Client: How can a binder cover exposed hydrophobic side chains while also accommodating the charged ones around them? That is the problem posed by this site on the competence protein ComFB from Clostridia.

The target sequence is: MKKPVNLAEILVEQMVEEQLAKRTGMCSCDICKADIMAVALNHLPPRYTNTDKGGLYVRAGILDSQLSTDLLVEVSKAIEHIKNNPRHKPNV

The starting minibinder, 89 residues long, is: NSYEEEVARFRKIVLKMFKISLKAQAILNELLKQGDAEGVLRNKKLILAEISDLAAEVRDDPNLHKLVLGYKKDVARLFDKHRAKILAQ

Backbone model:
């Protein structure tokens, strides 16, 4: 059975990459990124779509400034949470 | 496995479009502050060319190609709206 894709997951990944690039003093490894993504995604509604029929939904989403704002808010909060509860030291 | 590859390619293209969207919105916000209508036209050409390159990358996949071409039209409309807003000031 073909599984739908979650647009929110796709976009959060990009937002985490970009927001971490702007910060110092915290780990940016794949494990910490996954922790940040999990926290953020649990505070965002899912946006499931099909790869062959979801085109208008995807196009509307990636240009929606309210969605971009919501993603930024939740990713920023998630980064602060993980920064305050790190699983390992920043890369030295 | 074939579907997993299809999903992976879809993710990659959506991420590239989202990155272009963030760049385009940042550019347009700055040009609106400056009242630079000609800057909107110049950057529209550059951004649409970038999207055209992405469309060419996925020409072999009708669904992805249609998605990217539709997105190109959406971005063009976004630039036109900002230019009109500047000219109305």
């Amino acid at each position: 059975m073909k599984k739908p894709v979650n647009l929110a997951e796709i976009l959060v990944e990009q937002m985490v990459e970009e927001q971490l690039a702007k910060r110092t003093g915290m780990c940016s490894c794949d494990i910490c990124k996954a922790d940040i993504m999990a926290v953020a995604l649990n505070h965002l509604p899912p946006r499931y779509t099909n790869t062959d029929k979801g085109g208008l939904y995807v196009r509307a989403g990636i240009l929606d400034s309210q969605l971009s704002t919501d993603l930024l808010v939740e990713v920023s909060k998630a980064i602060e949470h993980i920064k305050n509860n790190p699983r390992h030291k920043p890369n030295v | 496995n074939s579907y997993e590859e299809e999903v992976a390619r879809f993710r990659k293209i959506v991420l590239k479009m989202f990155k272009i969207s963030l760049k385009a919105q940042a550019i347009l916000n700055e040009l609106l502050k400056q009242g630079d209508a000609e800057g909107v036209l110049r950057n529209k050409k550059l951004i649409l060319a970038e999207i055209s390159d992405l469309a060419a990358e996925v020409r072999d996949d009708p669904n992805l190609h249609k998605l990217v071409l539709g997105y190109k039209k959406d971005v063009a409309r976004l630039f036109d709206k900002h230019r009109a807003k500047i000219l109305a000031q």

Consultant: The binder approaches it with helices 1 and 3, which meet the target's Ile10, Val58, Ile62 and Leu63 and charged neighbours such as Glu9, Glu13 and Arg59. However plausible, the structures and binding effects here are all computed, not measured. Each mutant is built on the best design so far, the incumbent, and compared with it.

Client: The binder's Tyr71 rests against target Ile62 and Leu63. What happens with aspartate in place of Tyr71?

Consultant: That is predicted to be very harmful. Asp71 still reaches Leu63 but loses Ile62. A short, charged side chain is probably a poor cover for this hydrophobic pair.

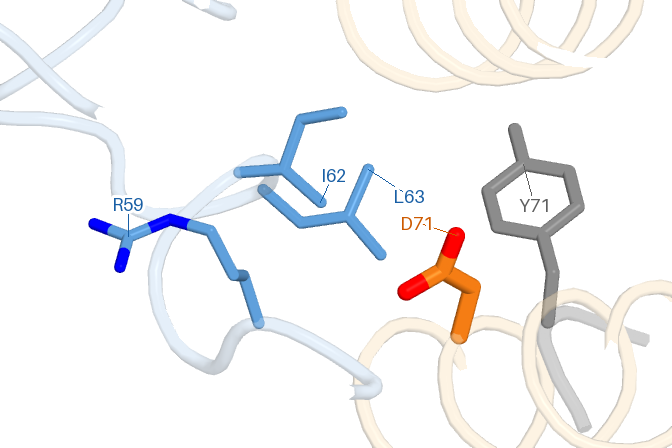
Aspartate (new, orange) in place of Tyr71 (old, gray), with target Arg59, Ile62 and Leu63 (blue). Each close-up shows one of several predicted models, with close polar atoms joined by dashes; the description keeps to bonds found in a majority of the models.

Client: And threonine in place of Phe10, whose ring touches target Val5 and Thr51?

Consultant: This too is predicted to be very harmful. Thr10 keeps only Thr51, and binder Val7 also loses target Val5. Threonine seems too small to fill the ring's space.

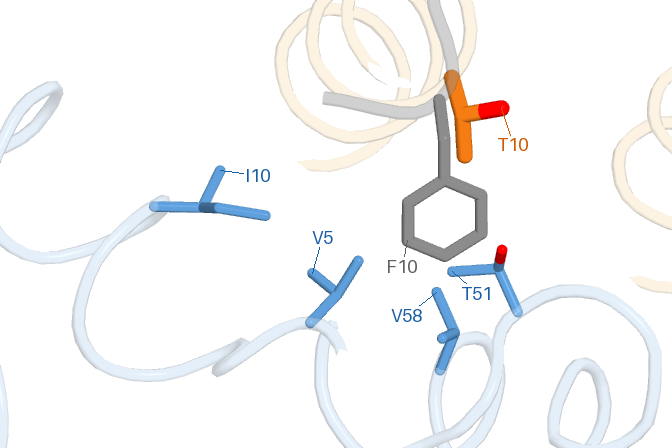
Threonine in place of Phe10, with target Val5, Ile10, Thr51 and Val58.

Client: Take methionine in place of Phe10, aspartate in place of Asn63 and phenylalanine in place of Asp74. Asn63 lies against target Asp52, while Asp74 forms a salt bridge with target Arg59 and touches Leu63.

Consultant: Together they are predicted to be very harmful. No reliable bound arrangement emerges, so there are no new contacts to explain the result.

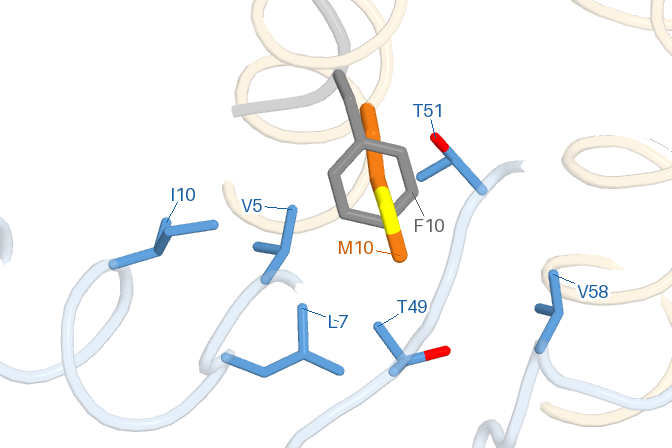
Methionine in place of Phe10, with target residues including Val5, Thr51 and Val58.

Client: What about leucine in place of Phe10, alanine in place of Arg11 and threonine in place of Ser21? Arg11 pairs with target Glu9 and Glu13 and leans on Ile10; Ser21 hydrogen-bonds to the backbone of target Ile62.

Consultant: The mutant is predicted to be very harmful. The binder shifts, leaving Leu10 without a stable partner. Ala11 touches target Ile10 and Gln14, and Thr21 target Ile62 and Leu63. Losing the ring, salt bridges and hydrogen bond together may unseat helix 1.

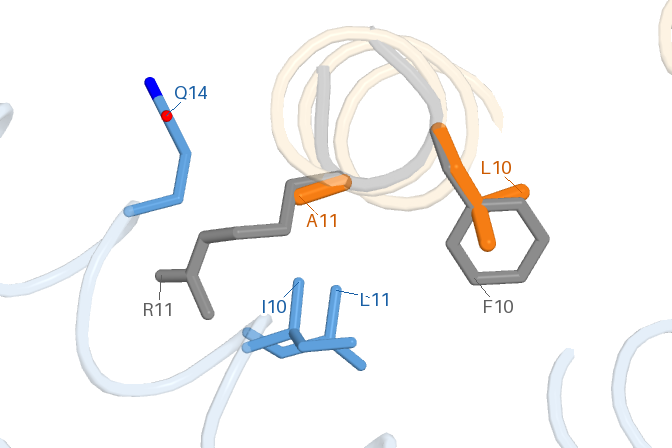
Alanine in place of Arg11 and leucine in place of Phe10, with the old binder overlaid on the new pose beside target Ile10, Leu11 and Gln14.

Client: Binder Tyr3 touches target Lys2 and hydrogen-bonds to the Lys3 backbone. How does glutamate in place of Tyr3 fare?

Consultant: It is predicted to be harmless, without displacing the incumbent. Glu3 lies against Lys2 and bonds to that residue's backbone instead, apparently an even trade.

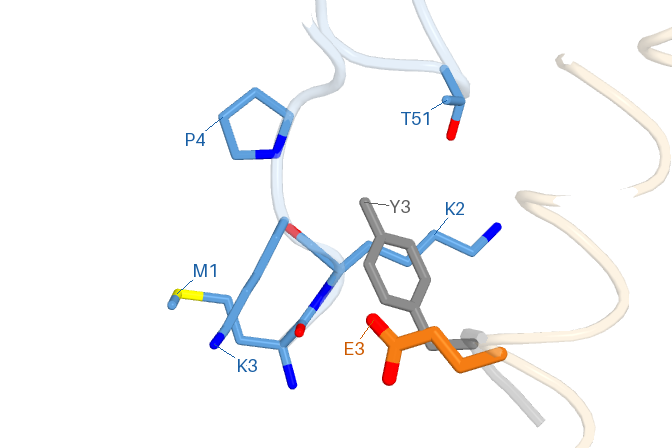
Glutamate in place of Tyr3, with target Met1, Lys2 and Lys3.

Client: And arginine in place of Lys19, which only grazes target Gln14 and Glu18?

Consultant: The prediction is harmless, so lysine stays. Arg19 gains a hydrogen bond to Gln14 and a salt bridge with Glu18, but these may do little more than replace interactions with water.

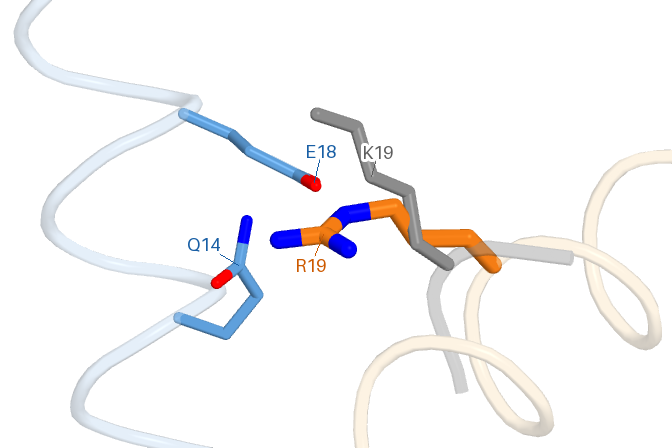
Arginine in place of Lys19, with target Gln14 and Glu18.

Client: What does glutamine in place of Asp74, the partner of target Arg59, do?

Consultant: It is predicted to be harmful. Gln74 still touches target Arg59 and Leu63, but a hydrogen bond replaces the salt bridge, and binder Gly70 loses its backbone bond to Arg59. The negative charge probably matters here.

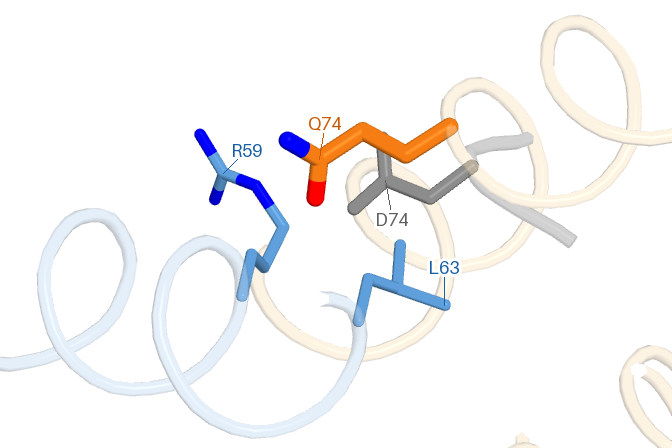
Glutamine in place of Asp74, with target Arg59 and Leu63.

Client: Consider tyrosine in place of Leu15, isoleucine in place of Leu22 and proline in place of Asp74. Leu15 sits on target Ile10 and Gln14, and Leu22 just brushes target Glu18 and Ser68.

Consultant: This combination is predicted to be harmful. Tyr15 spreads over target Leu11, Gln14 and Met15 and hydrogen-bonds to Glu18, while Ile22 skims Ser68. Pro74 retains only target Leu63. The lost salt bridge and proline's strain on a helix could outweigh any gain, though the effects cannot be separated.

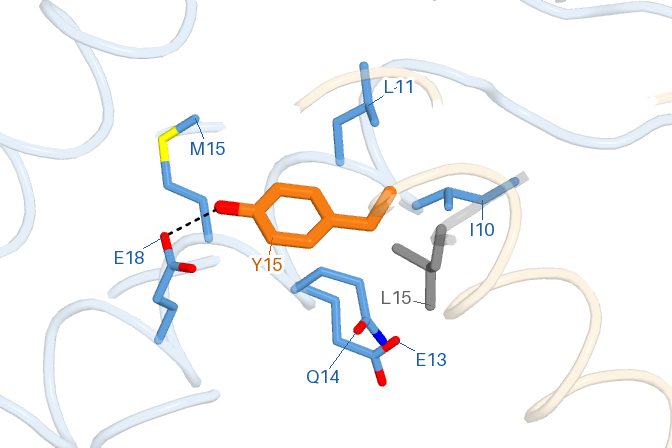
Tyrosine in place of Leu15, with target Ile10, Leu11, Gln14, Met15 and Glu18.

Client: What about methionine in place of Phe10 alone, where the ring meets target Val5 and Thr51?

Consultant: By itself it is predicted to be very harmful. Like threonine, methionine keeps Thr51 and loses Val5. Hydrophobicity appears insufficient without the ring's broad, rigid shape.

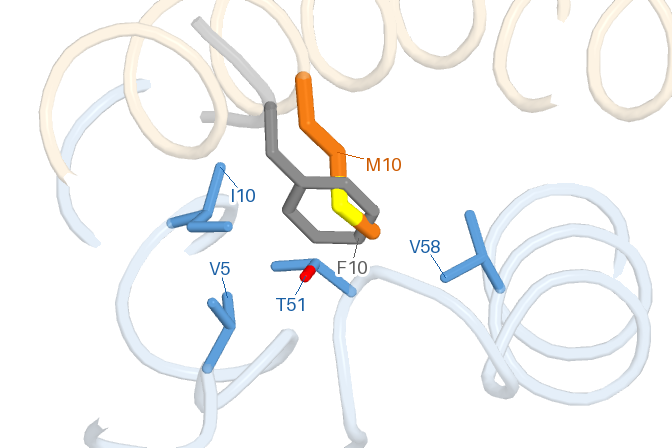
Methionine in place of Phe10, with target Val5, Ile10, Thr51 and Val58.

Client: Suppose we have glutamate in place of Val7, aspartate in place of Asn63 and glutamate in place of Gly70. The originals contact target Val5, Asp52 and Arg59, respectively.

Consultant: That mutant is predicted to be harmful. Each replacement stays near the same partner, but Glu70 lacks glycine's backbone bond, and Asp63 brings a negative charge close to Asp52. Repulsion may contribute, as may placing charged Glu7 against hydrophobic Val5.

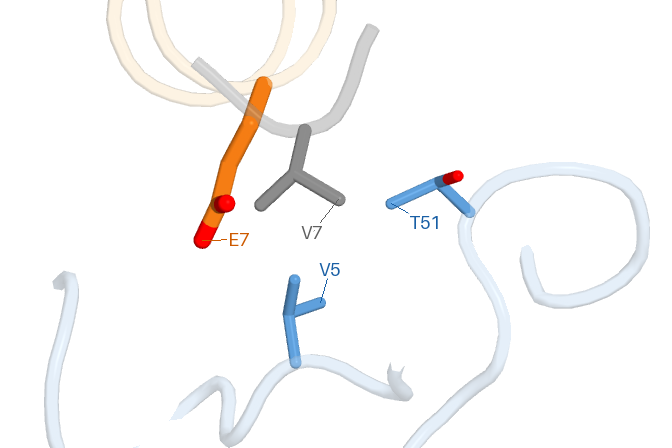
Glutamate in place of Val7, with target Val5 and Thr51.

Client: And aspartate in place of Tyr3, beside target Lys2 and Lys3?

Consultant: This mutation is predicted to be helpful, and the mutant becomes the incumbent. Asp3 touches target Met1 and Lys2 and hydrogen-bonds to the Met1 backbone. Binder Glu6 and Val7 trade their old contacts for target Lys2. Since glutamate brings no gain, aspartate's shorter reach probably matters beyond its charge.

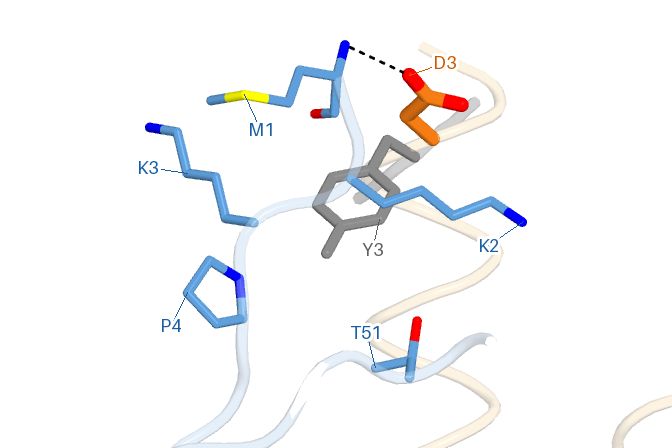
Aspartate in place of Tyr3, with target Met1, Lys2 and Lys3.

Client: From there, what about isoleucine in place of Asp3, with its contacts to target Met1 and Lys2?

Consultant: Isoleucine is predicted to be harmful. It keeps only Lys2, which binder Glu6 and Val7 no longer lie against. A branched, nonpolar side chain seems unable to sustain the arrangement at the target's amino terminus.

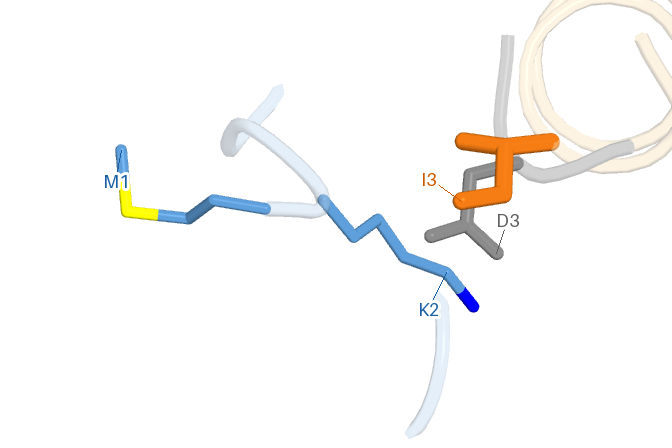
Isoleucine in place of Asp3, with target Met1 and Lys2.

Client: Take phenylalanine in place of Leu22, alanine in place of Gln25 and glutamate in place of Asp74. Leu22 now rests on target Glu18, Gln25 skims target Ile62, Leu63, Ser65 and Ser68, and Asp74 still pairs with target Arg59.

Consultant: The set is predicted to be very harmful. The binder's placement becomes uncertain, so contacts cannot show which mutation is responsible.

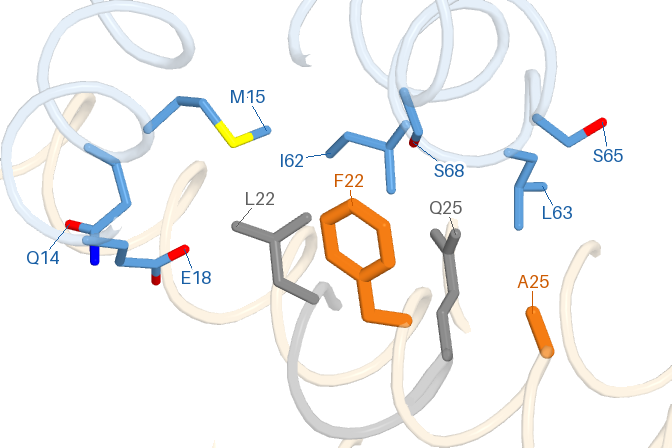
Phenylalanine in place of Leu22 and alanine in place of Gln25, with target residues including Met15, Glu18, Leu63 and Ser68.

Client: How about alanine in place of Leu15, glutamate in place of Lys66 and tyrosine in place of His82? Leu15 touches target Ile10 and Gln14; the others have no consistent target partner.

Consultant: Together they are predicted to be helpful, and all three join Asp3 in the incumbent. Ala15 hardly reaches the target, and Glu66 and Tyr82 make no lasting contact. However, binder Phe18 gains target Met15 and Leu71, and binder Gln25 bonds to the backbone of target Leu63. Helix 1 may settle more favorably, but no single mutation can take the credit.

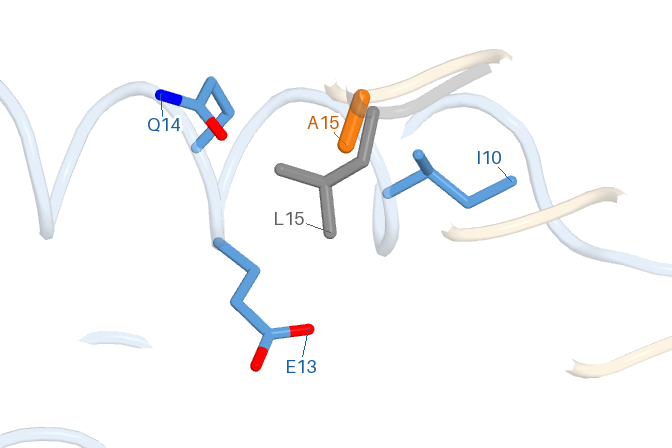
Alanine in place of Leu15, with target Ile10, Glu13 and Gln14.

Client: Consider tyrosine in place of Asp3, glycine in place of Ala15 and alanine in place of Arg77. Asp3 holds target Met1, Ala15 grazes target Ile10 and Gln14, and Arg77 sits near the like-charged target Arg59.

Consultant: The result is predicted to be harmful. Tyr3 returns to target Lys2 and Lys3, Gly15 remains marginal, and Ala77 has no regular partner. Binder Phe10 also loses target Val5 and Val58. Giving up the Met1 bond and loosening the helix with glycine may outweigh any relief from repulsion.

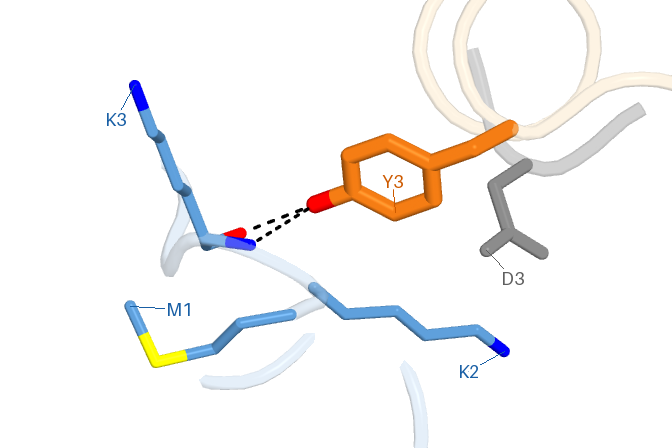
Tyrosine in place of Asp3, with target Met1, Lys2 and Lys3.

Client: What of tyrosine in place of Phe10, leucine in place of Val14 and valine in place of Leu22? Phe10 now covers target Val5, Thr51 and Val58, Val14 meets target Ile10 and Val58, and Leu22 touches target Met15.

Consultant: These are predicted to be harmful as a group. Tyr10 loses Val58 and Val22 loses Met15, although Leu14 adds target Ile62. Extra bulk at two positions and less at another may spoil the fit; the tyrosine's own effect is unresolved.

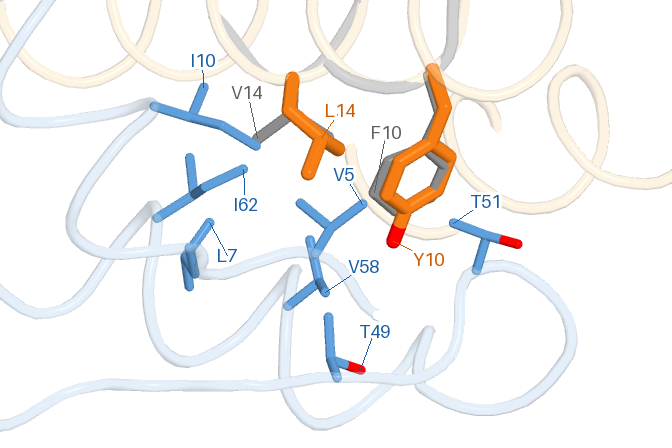
Leucine in place of Val14 and tyrosine in place of Phe10, with target Val5, Ile10, Thr51, Val58 and Ile62.

Client: And glutamate in place of Gly70 alone, where the backbone bonds to target Arg59?

Consultant: That is predicted to be harmless, and the incumbent stands. Glu70 lies against Arg59, perhaps compensating for the lost bond. This suggests that the earlier mutant containing it suffers from its changes at binder positions 7 or 63, although the background differs.

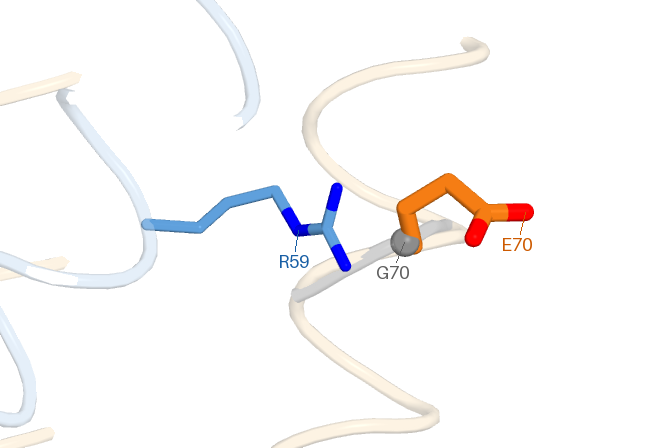
Glutamate in place of Gly70, with target Arg59.

Client: Binder Glu6 now forms a salt bridge with target Lys2. What about aspartate in place of Glu6?

Consultant: Shortening it is predicted to be harmless, with no gain to carry forward. Asp6 preserves both the packing and the salt bridge, so either acid seems to serve.

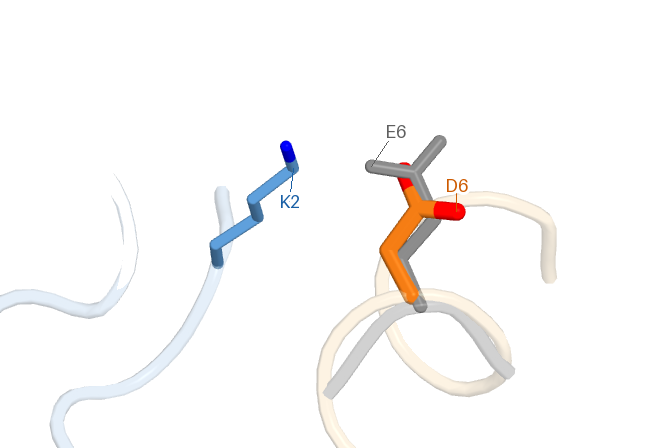
Aspartate in place of Glu6, with target Lys2.

Client: And glutamate in place of Gln25, which bonds to the backbone of target Leu63?

Consultant: It is also predicted to be harmless, and glutamine stays. Glu25 hydrogen-bonds to target Ser68 instead, plausibly an exchange of similar value.

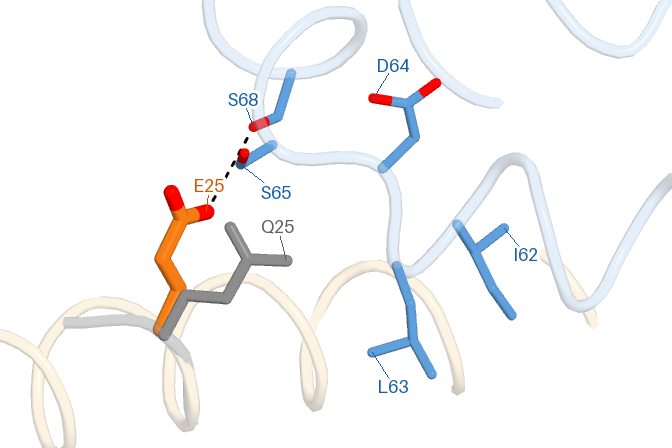
Glutamate in place of Gln25, with target Leu63, Ser65 and Ser68.

Client: Which design comes out best overall?

Consultant: The one with aspartate in place of Tyr3, alanine in place of Leu15, glutamate in place of Lys66 and tyrosine in place of His82. It is predicted to be far better than the start, with a confidently modelled interface.

Its sequence is: NSDEEEVARFRKIVAKMFKISLKAQAILNELLKQGDAEGVLRNKKLILAEISDLAAEVRDDPNLHELVLGYKKDVARLFDKYRAKILAQ

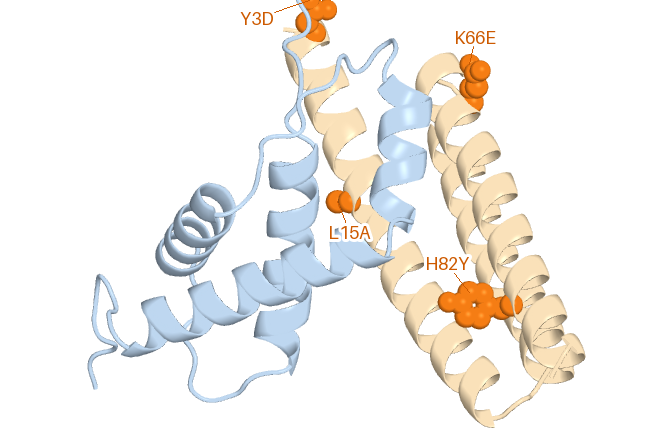
The final complex, with the target pale blue, the binder pale orange and side chains that differ from the start as orange spheres.

Client: So what does this target want from a binder?

Consultant: The predictions favor an aromatic, hydrophobic centre, with binder Phe10 against target Val5, Thr51 and Val58, and binder Tyr71 over target Ile62 and Leu63. The binder's Val14, Met17, Phe18, Leu67 and Val75 complete that surface, though none is varied alone. At the rim, they favor Asp3 beside target Met1, either acid at binder position 6 for target Lys2, and Asp74 for target Arg59. Binder Arg11 probably helps by pairing with target Glu9 and Glu13, while Ala15, Glu66 and Tyr82 are supported only as a set.

They argue against replacing the ring at binder position 10 with a nonaromatic side chain, putting a small acid at 71 or removing the charge at 74, and more tentatively against an acid facing target Asp52. The polar alternatives at binder positions 19, 25 and 70 are tolerated, but their new contacts bring no predicted gain in binding.